# Side-chain changes in a minibinder against the copper chaperone PCu(A)C

Target, PCu(A)C from an unclassified Campylobacter (possibly one domain): MKRIILAFLSCVILGFAHEHIHSKDQGLISDFALNNGSIIIENAYILQTPPNRKNTAIFLSIYNNTDKDIALIKATSNLTQKVELHTHAHSHMQAVDKIVIKAHSKATLQSGGDHIMLFDTNVNENTQTHLELYFDNKEKIILENLPSKSLVTK

Starting binder, 66 residues: QLNEEKIEKFYKLAKKIAEELKKKYKKKGAKLSDFYEKFKKIAEAYGLPDFVVDEAFFDFKSELKK

Predicted structure:
Amino acid sequence: MKRIILAFLSCVILGFAHEHIHSKDQGLISDFALNNGSIIIENAYILQTPPNRKNTAIFLSIYNNTDKDIALIKATSNLTQKVELHTHAHSHMQAVDKIVIKAHSKATLQSGGDHIMLFDTNVNENTQTHLELYFDNKEKIILENLPSKSLVTK
Amino acid sequence: QLNEEKIEKFYKLAKKIAEELKKKYKKKGAKLSDFYEKFKKIAEAYGLPDFVVDEAFFDFKSELKK
Repeated sequence: MKRIILAFLSCVILGFAHEHIHSKDQGLISDFALNNGSIIIENAYILQTPPNRKNTAIFLSIYNNTDKDIALIKATSNLTQKVELHTHAHSHMQAVDKIVIKAHSKATLQSGGDHIMLFDTNVNENTQTHLELYFDNKEKIILENLPSKSLVTK
Repeated sequence: QLNEEKIEKFYKLAKKIAEELKKKYKKKGAKLSDFYEKFKKIAEAYGLPDFVVDEAFFDFKSELKK
């Protein structure tokens, strides 16, 4: 009992430090989540556009809570008509037609991996960002009011 | 530490490198992956996240189409 309680407290403290360390390696932390039963979105955010730049990205995790492989095939946003799915394949970043998420598995869209690129937009702390995700199982996920994060760590 | 000045310096350097690589791109054996790797090494030296590499590389690819 006492060791379980102490391990729980250590997990809380280590969980906070653990997430902070992981965030430095894999991008910023967001508590934005959405669960429609079949598809679970977590840690969704948009990067604020750096000064004098016009492109940014949305990062998030997608968990496939179904017994079949699904694919993200399209993303759209209120911010721009130019939205692309990107992956790191063949030793560089490139646009792709889809991102596959295996049954009961997670795909993490993060800096240095798969991600959603937005071109010709300007995002700051006051920008309202909506994102629509389209899957090959005909599901559509609407994410409203995504939090924005800065590349500059504090 | 990441700040706006360091990010700005990276994009300026990447632009200069892209201009030089554009002149050399027509050389036999040049691959886009070689150019991406160069941007990535520079960003790593500045401690910058991979997103800034991806955006700089997109700019480079767009310049090649002109």

The site spans target strands carrying L47, F59, H88, M93, M117 and F119, and loops around R53, S111 and L151. Binder helix 3 lies against the strands, helix 2 meets target H88 and H92, and helix 1 reaches the loops.

All structures and binding effects here are computed, not measured. Each step modifies the baseline, the best design so far, and is compared with it.

## Step 1: Y11N/P49Y

Binder Y11, in helix 1, rests against target R53, and loop residue P49 against target L151. Predicted binding is reduced, and no reliable pose emerges. Either losing the aromatic ring or replacing a rigid proline could be responsible.

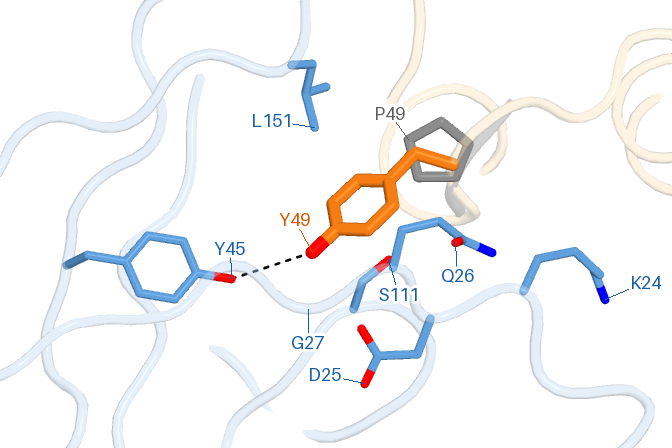
P49Y near target Q26, S111 and L151, with the old side chain gray, the new one orange and target residues blue. Throughout, dashed lines are the polar contacts of just the one model drawn; the text follows the consensus of the predictions, so the two can differ.

## Step 2: L2S

Binder L2, in the N-terminal loop, only grazes target L151, V152 and T153. Predicted binding is essentially unchanged. Serine makes no lasting contact, while binder N3, F51 and V52 pick up packing on that target segment. Leucine probably contributes little.

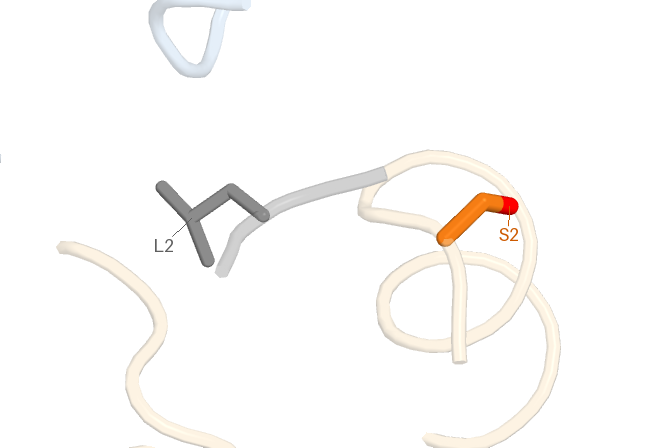
L2S, with the old binder laid onto the new pose and no target residue near enough to draw.

## Step 3: D54E

In helix 3, binder D54 hydrogen-bonds to target H88 and packs against M93. The variant ranks about level with the baseline. Glutamate keeps M93 and bonds to the target G112 backbone instead, apparently trading one polar partner for another.

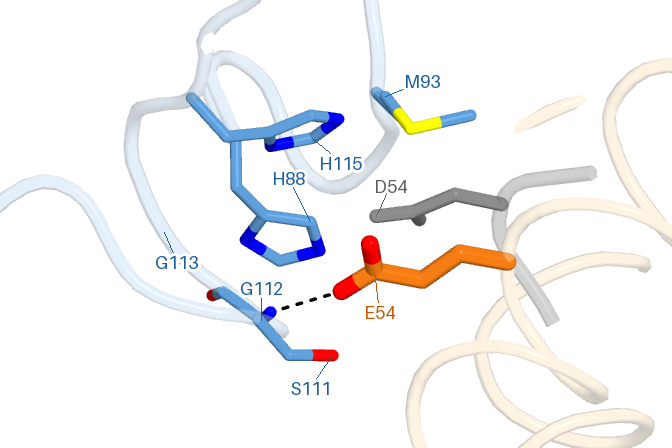
D54E near target H88, M93 and G112.

## Step 4: F58W

Binder F58, further along helix 3, leans on target F119. Predicted binding is improved, and F58W enters the baseline. Tryptophan also reaches target E84 and H86, so its broader ring plausibly covers more surface. Binder D54 gains packing on target H115 and F57 on M93, though E8 loses its bond to target N52.

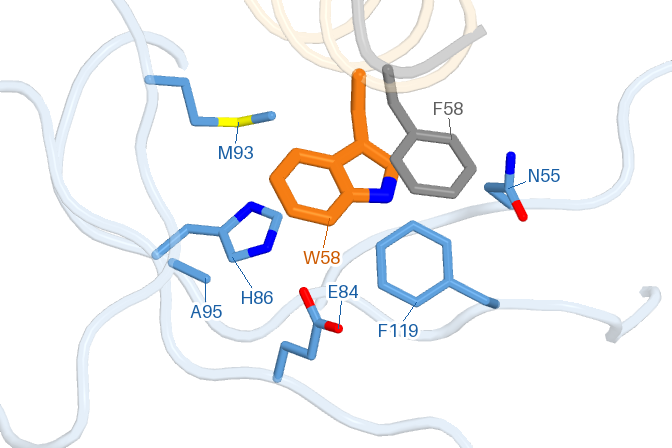
F58W near target E84, H86 and F119.

## Step 5: E55V

Binder E55, in helix 3, forms a salt bridge with target R53, hydrogen-bonds to N55 and touches M117. The change is predicted to diminish binding sharply, leaving no dependable pose. Valine is short and nonpolar, so the likely cost is the loss of both polar links.

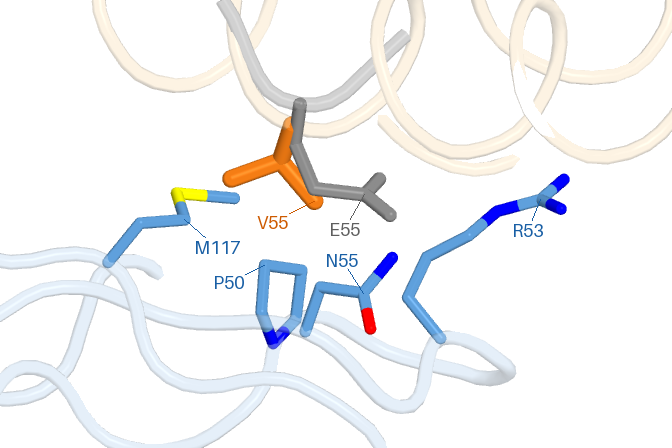
E55V near target R53, N55 and M117.

## Step 6: S33D/F51L/E55I

Binder S33, in helix 2, touches target S91, and E55 holds target R53 and N55. Binder F51, in helix 3, nestles among target L47, P50, T56, A57, F59 and M117. The combination ranks far worse and cannot be placed with confidence. Removing the carboxylate at 55 might suffice, as in step 5, so the other changes cannot be judged.

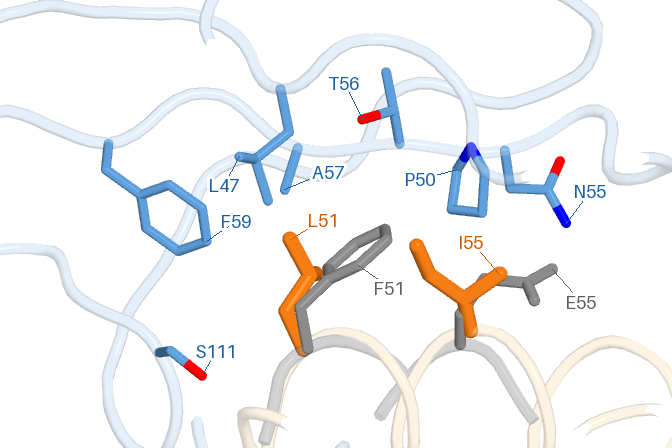
F51L and E55I near target L47, N55, A57 and F59.

## Step 7: P49S/D50T

Binder P49 contacts target L151, while D50, at the start of helix 3, touches target G112 and bonds through its backbone to S111. Predicted binding holds steady. The pose shifts, with S49 forming a backbone-to-backbone bond with target L151 and T50 bonding to S111. Packing lost on target H92 may offset the gains.

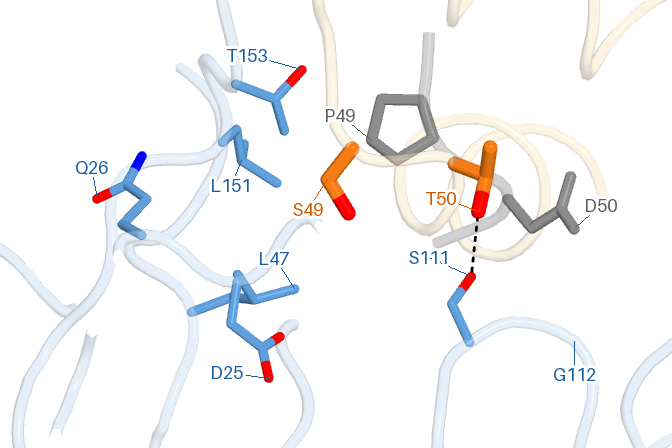
P49S and D50T near target S111, G112 and L151.

## Step 8: E4L/Y11F

In helix 1, binder E4 lies against target P51 and V152, and Y11 against R53. This pair ranks worse. Both new side chains keep those partners, but helix 3 loses packing on target M93, H115 and M117. The local contacts do not reveal which change is responsible.

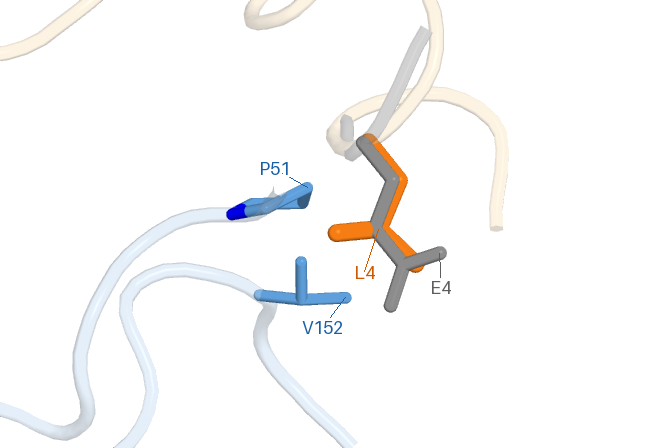
E4L near target P51 and V152.

## Step 9: E8R/D50E

Binder E8, in helix 1, skims target P51 and N52, and D50 meets target S111 and G112. Predicted binding is about the same. R8 packs on target P51 and E50 keeps the aspartate's contacts, suggesting latitude at both positions.

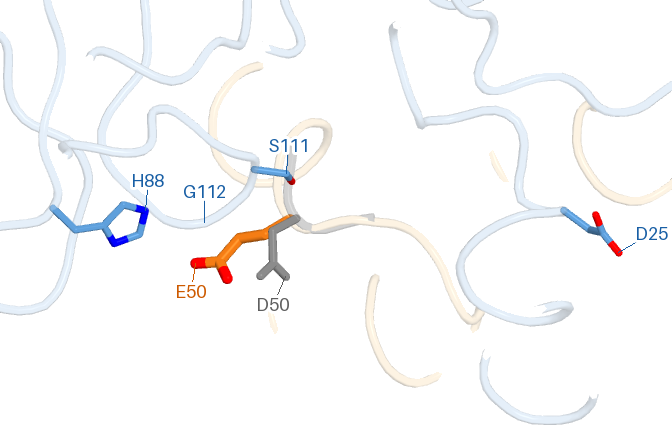
D50E near target S111 and G112.

## Step 10: D50G

The side chain of binder D50 sits beside target G112, while its backbone bonds to S111. With glycine, predicted binding is effectively unchanged. The G112 packing disappears but the backbone bond survives, so the side chain seems dispensable.

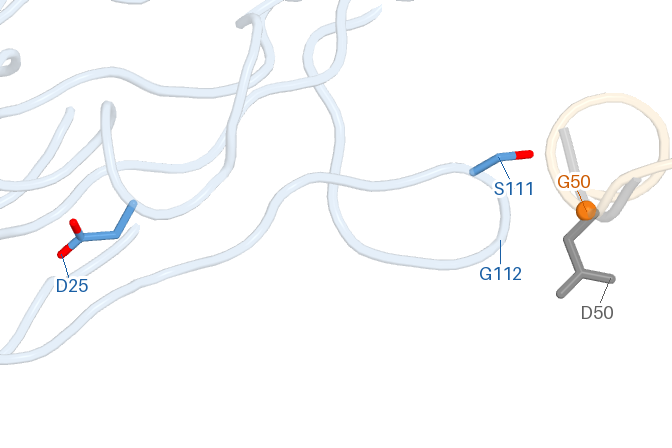
D50G near target D25, S111 and G112.

## Step 11: F51R

The ring of binder F51 occupies the largely nonpolar patch around target L47, A57, F59 and M117. Predicted binding is greatly reduced, with no trustworthy pose. Arginine probably forces a charge into surroundings that cannot compensate for its lost hydration.

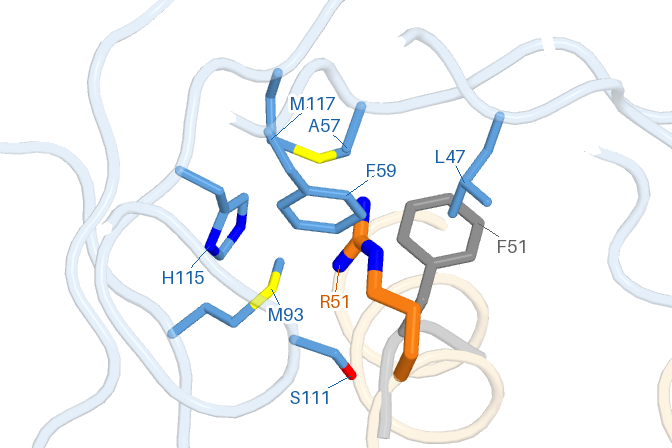
F51R near target L47, A57, F59 and M117.

## Step 12: L2V/E4L/W58H

Binder L2 has no persistent partner, E4 touches target P51 and V152, and W58 covers target E84, H86 and F119. Together the changes are predicted to boost binding, and all join the baseline.

V2 packs on target L151 and T153 and forms backbone hydrogen bonds with T153. L4 keeps target P51, while H58 retains only F119. A β-branched residue favors an extended backbone, which may help the N-terminus pair with the target, but no change is isolated here.

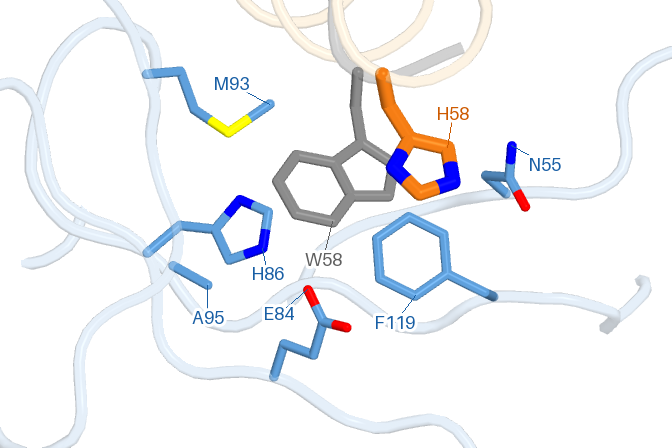
W58H near target E84, H86 and F119.

## Step 13: V2I/D50G

Binder V2 lies along target L151 and T153, and D50 contacts target S111 and G112. The pair ranks better and is carried forward. I2 preserves the T153 bonds, G50 preserves the S111 bond, and helix 3 regains packing on target H115 and M117. D50G alone was neutral on an earlier baseline, which hints at isoleucine or the combination without settling the matter.

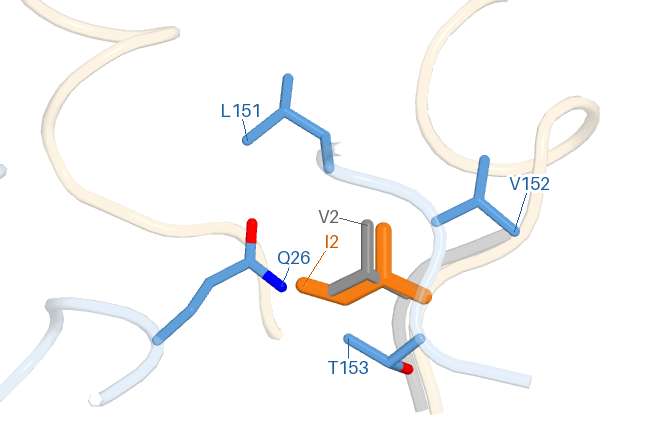
V2I near target L151, V152 and T153, with the old binder laid onto the new pose.

## Step 14: D54L

Binder D54 bonds to target H88 and packs against M93 and H115. Predicted binding is strongly reduced. Leucine keeps the packing but cannot hydrogen-bond through its side chain, and binder K61 loses its bond to the target M93 backbone. Since glutamate was tolerated, the position appears to need a polar acceptor more than a particular shape.

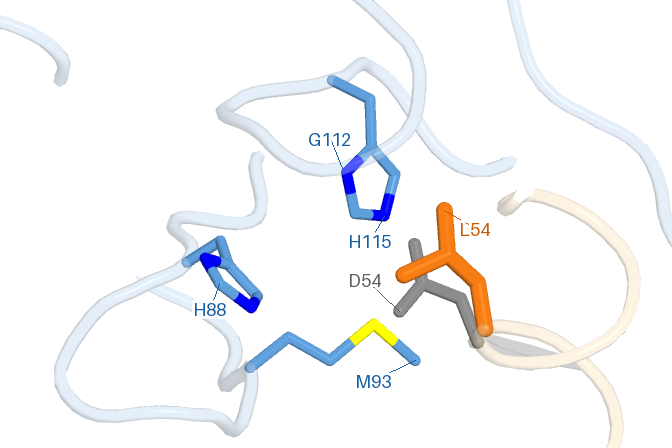
D54L near target H88, M93 and H115.

## Step 15: Q1M/I7M

Binder Q1 brushes target T153 and K154, and I7, in helix 1, sits against target P50 and L151. The variant ranks much worse. Both methionines add packing on target V152, yet binder I2 loses its packing and part of its bonding with T153, gaining a backbone bond to L151. The N-terminus may be pulled out of its preferred alignment, by either change.

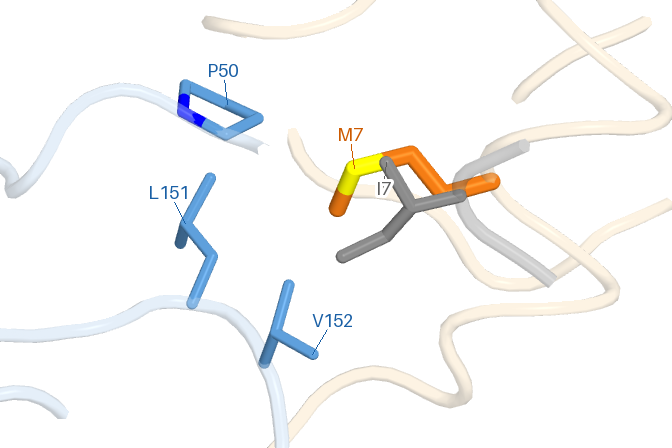
I7M near target P50, L151 and V152.

## Step 16: N3Q/D54S

Binder N3, in the N-terminal loop, hardly reaches target V152, whereas D54 engages target H88, M93 and H115. These changes are predicted to diminish binding substantially. Q3 has no stable partner, S54 keeps only M93, and I2 loosens from target T153. Serine may be too short to stand in for a carboxylate, though N3Q could share the blame.

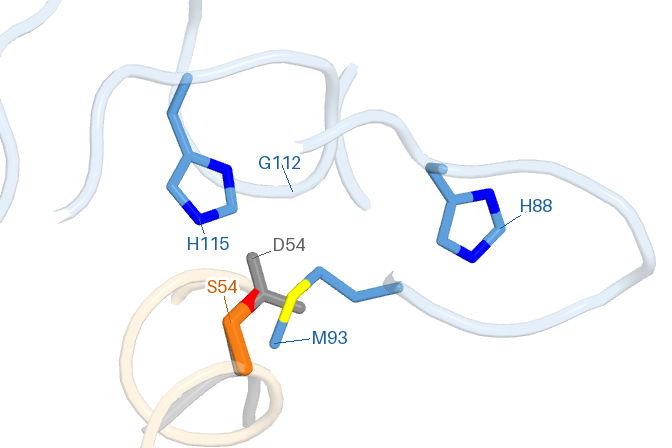
D54S near target H88, M93 and H115.

## Step 17: I2N/I7W/F51Y

Binder I2 pairs with target T153, I7 contacts target P50 and L151, and F51 fills the patch around target L47 and F59. Predicted binding falls steeply, and no convincing pose is found. Lost branching at 2, crowding at 7 and a buried hydroxyl at 51 are all possible causes.

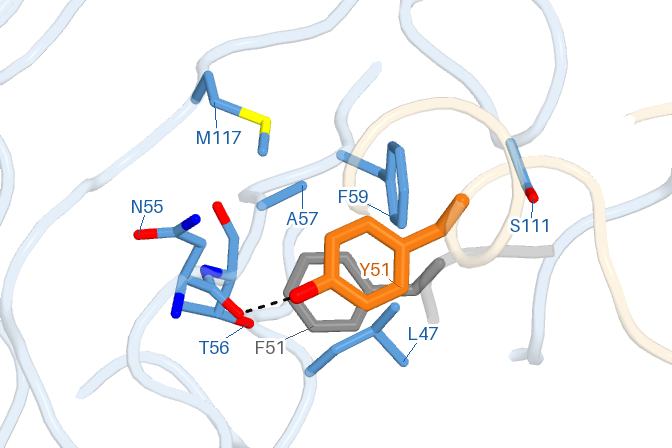
F51Y near target L47, A57, F59 and M117.

## Step 18: L48V/D59G

Binder loop residue L48 makes no regular target contact, while D59, in helix 3, forms a salt bridge with target R53. The design ranks worse. V48 stays clear of the target, G59 only grazes R53, and binder G50 loses its bond to target S111. The missing charge and glycine's weak helix preference are plausible causes, though L48V could disturb the fold.

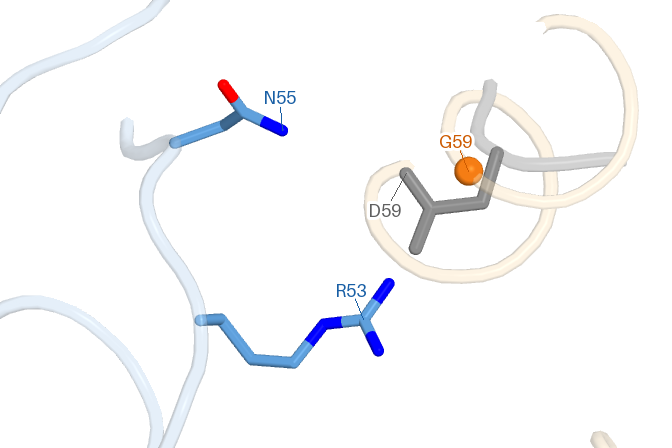
D59G near target R53 and N55.

## The resulting design

The overall best comes from step 13 and carries L2I/E4L/D50G/F58H relative to the start. It ranks far better than the starting binder, and its interface is predicted with confidence.

Final binder: QINLEKIEKFYKLAKKIAEELKKKYKKKGAKLSDFYEKFKKIAEAYGLPGFVVDEAFHDFKSELKK

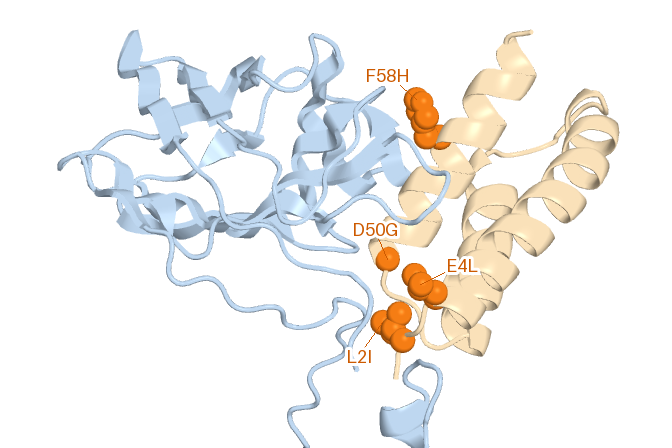
The final complex, with the target pale blue, the binder pale orange and side chains that differ from the start as orange spheres.

## What this target wants

The predictions favor an interface carried by helix 3. They support phenylalanine at binder 51, against target L47, A57, F59 and M117, and a carboxylate at 54, near target H88 and G112. They also favor glutamate at 55 for target R53 and N55 and, less certainly, aspartate at 59 for R53. Position 58 accepts several rings against target F119: tryptophan beats phenylalanine in isolation, while histidine is tested only alongside other changes.

At the edge, the better-ranked designs pair a β-branched residue at binder 2 with the target T153 backbone and keep isoleucine at 7. Position 50 tolerates varied side chains, with a hydrogen bond to target S111 persisting across them.

The predictions argue against a charge at 51, nonpolar replacements at 54 or 55, and N-terminal changes that add packing at the expense of the pairing with target T153.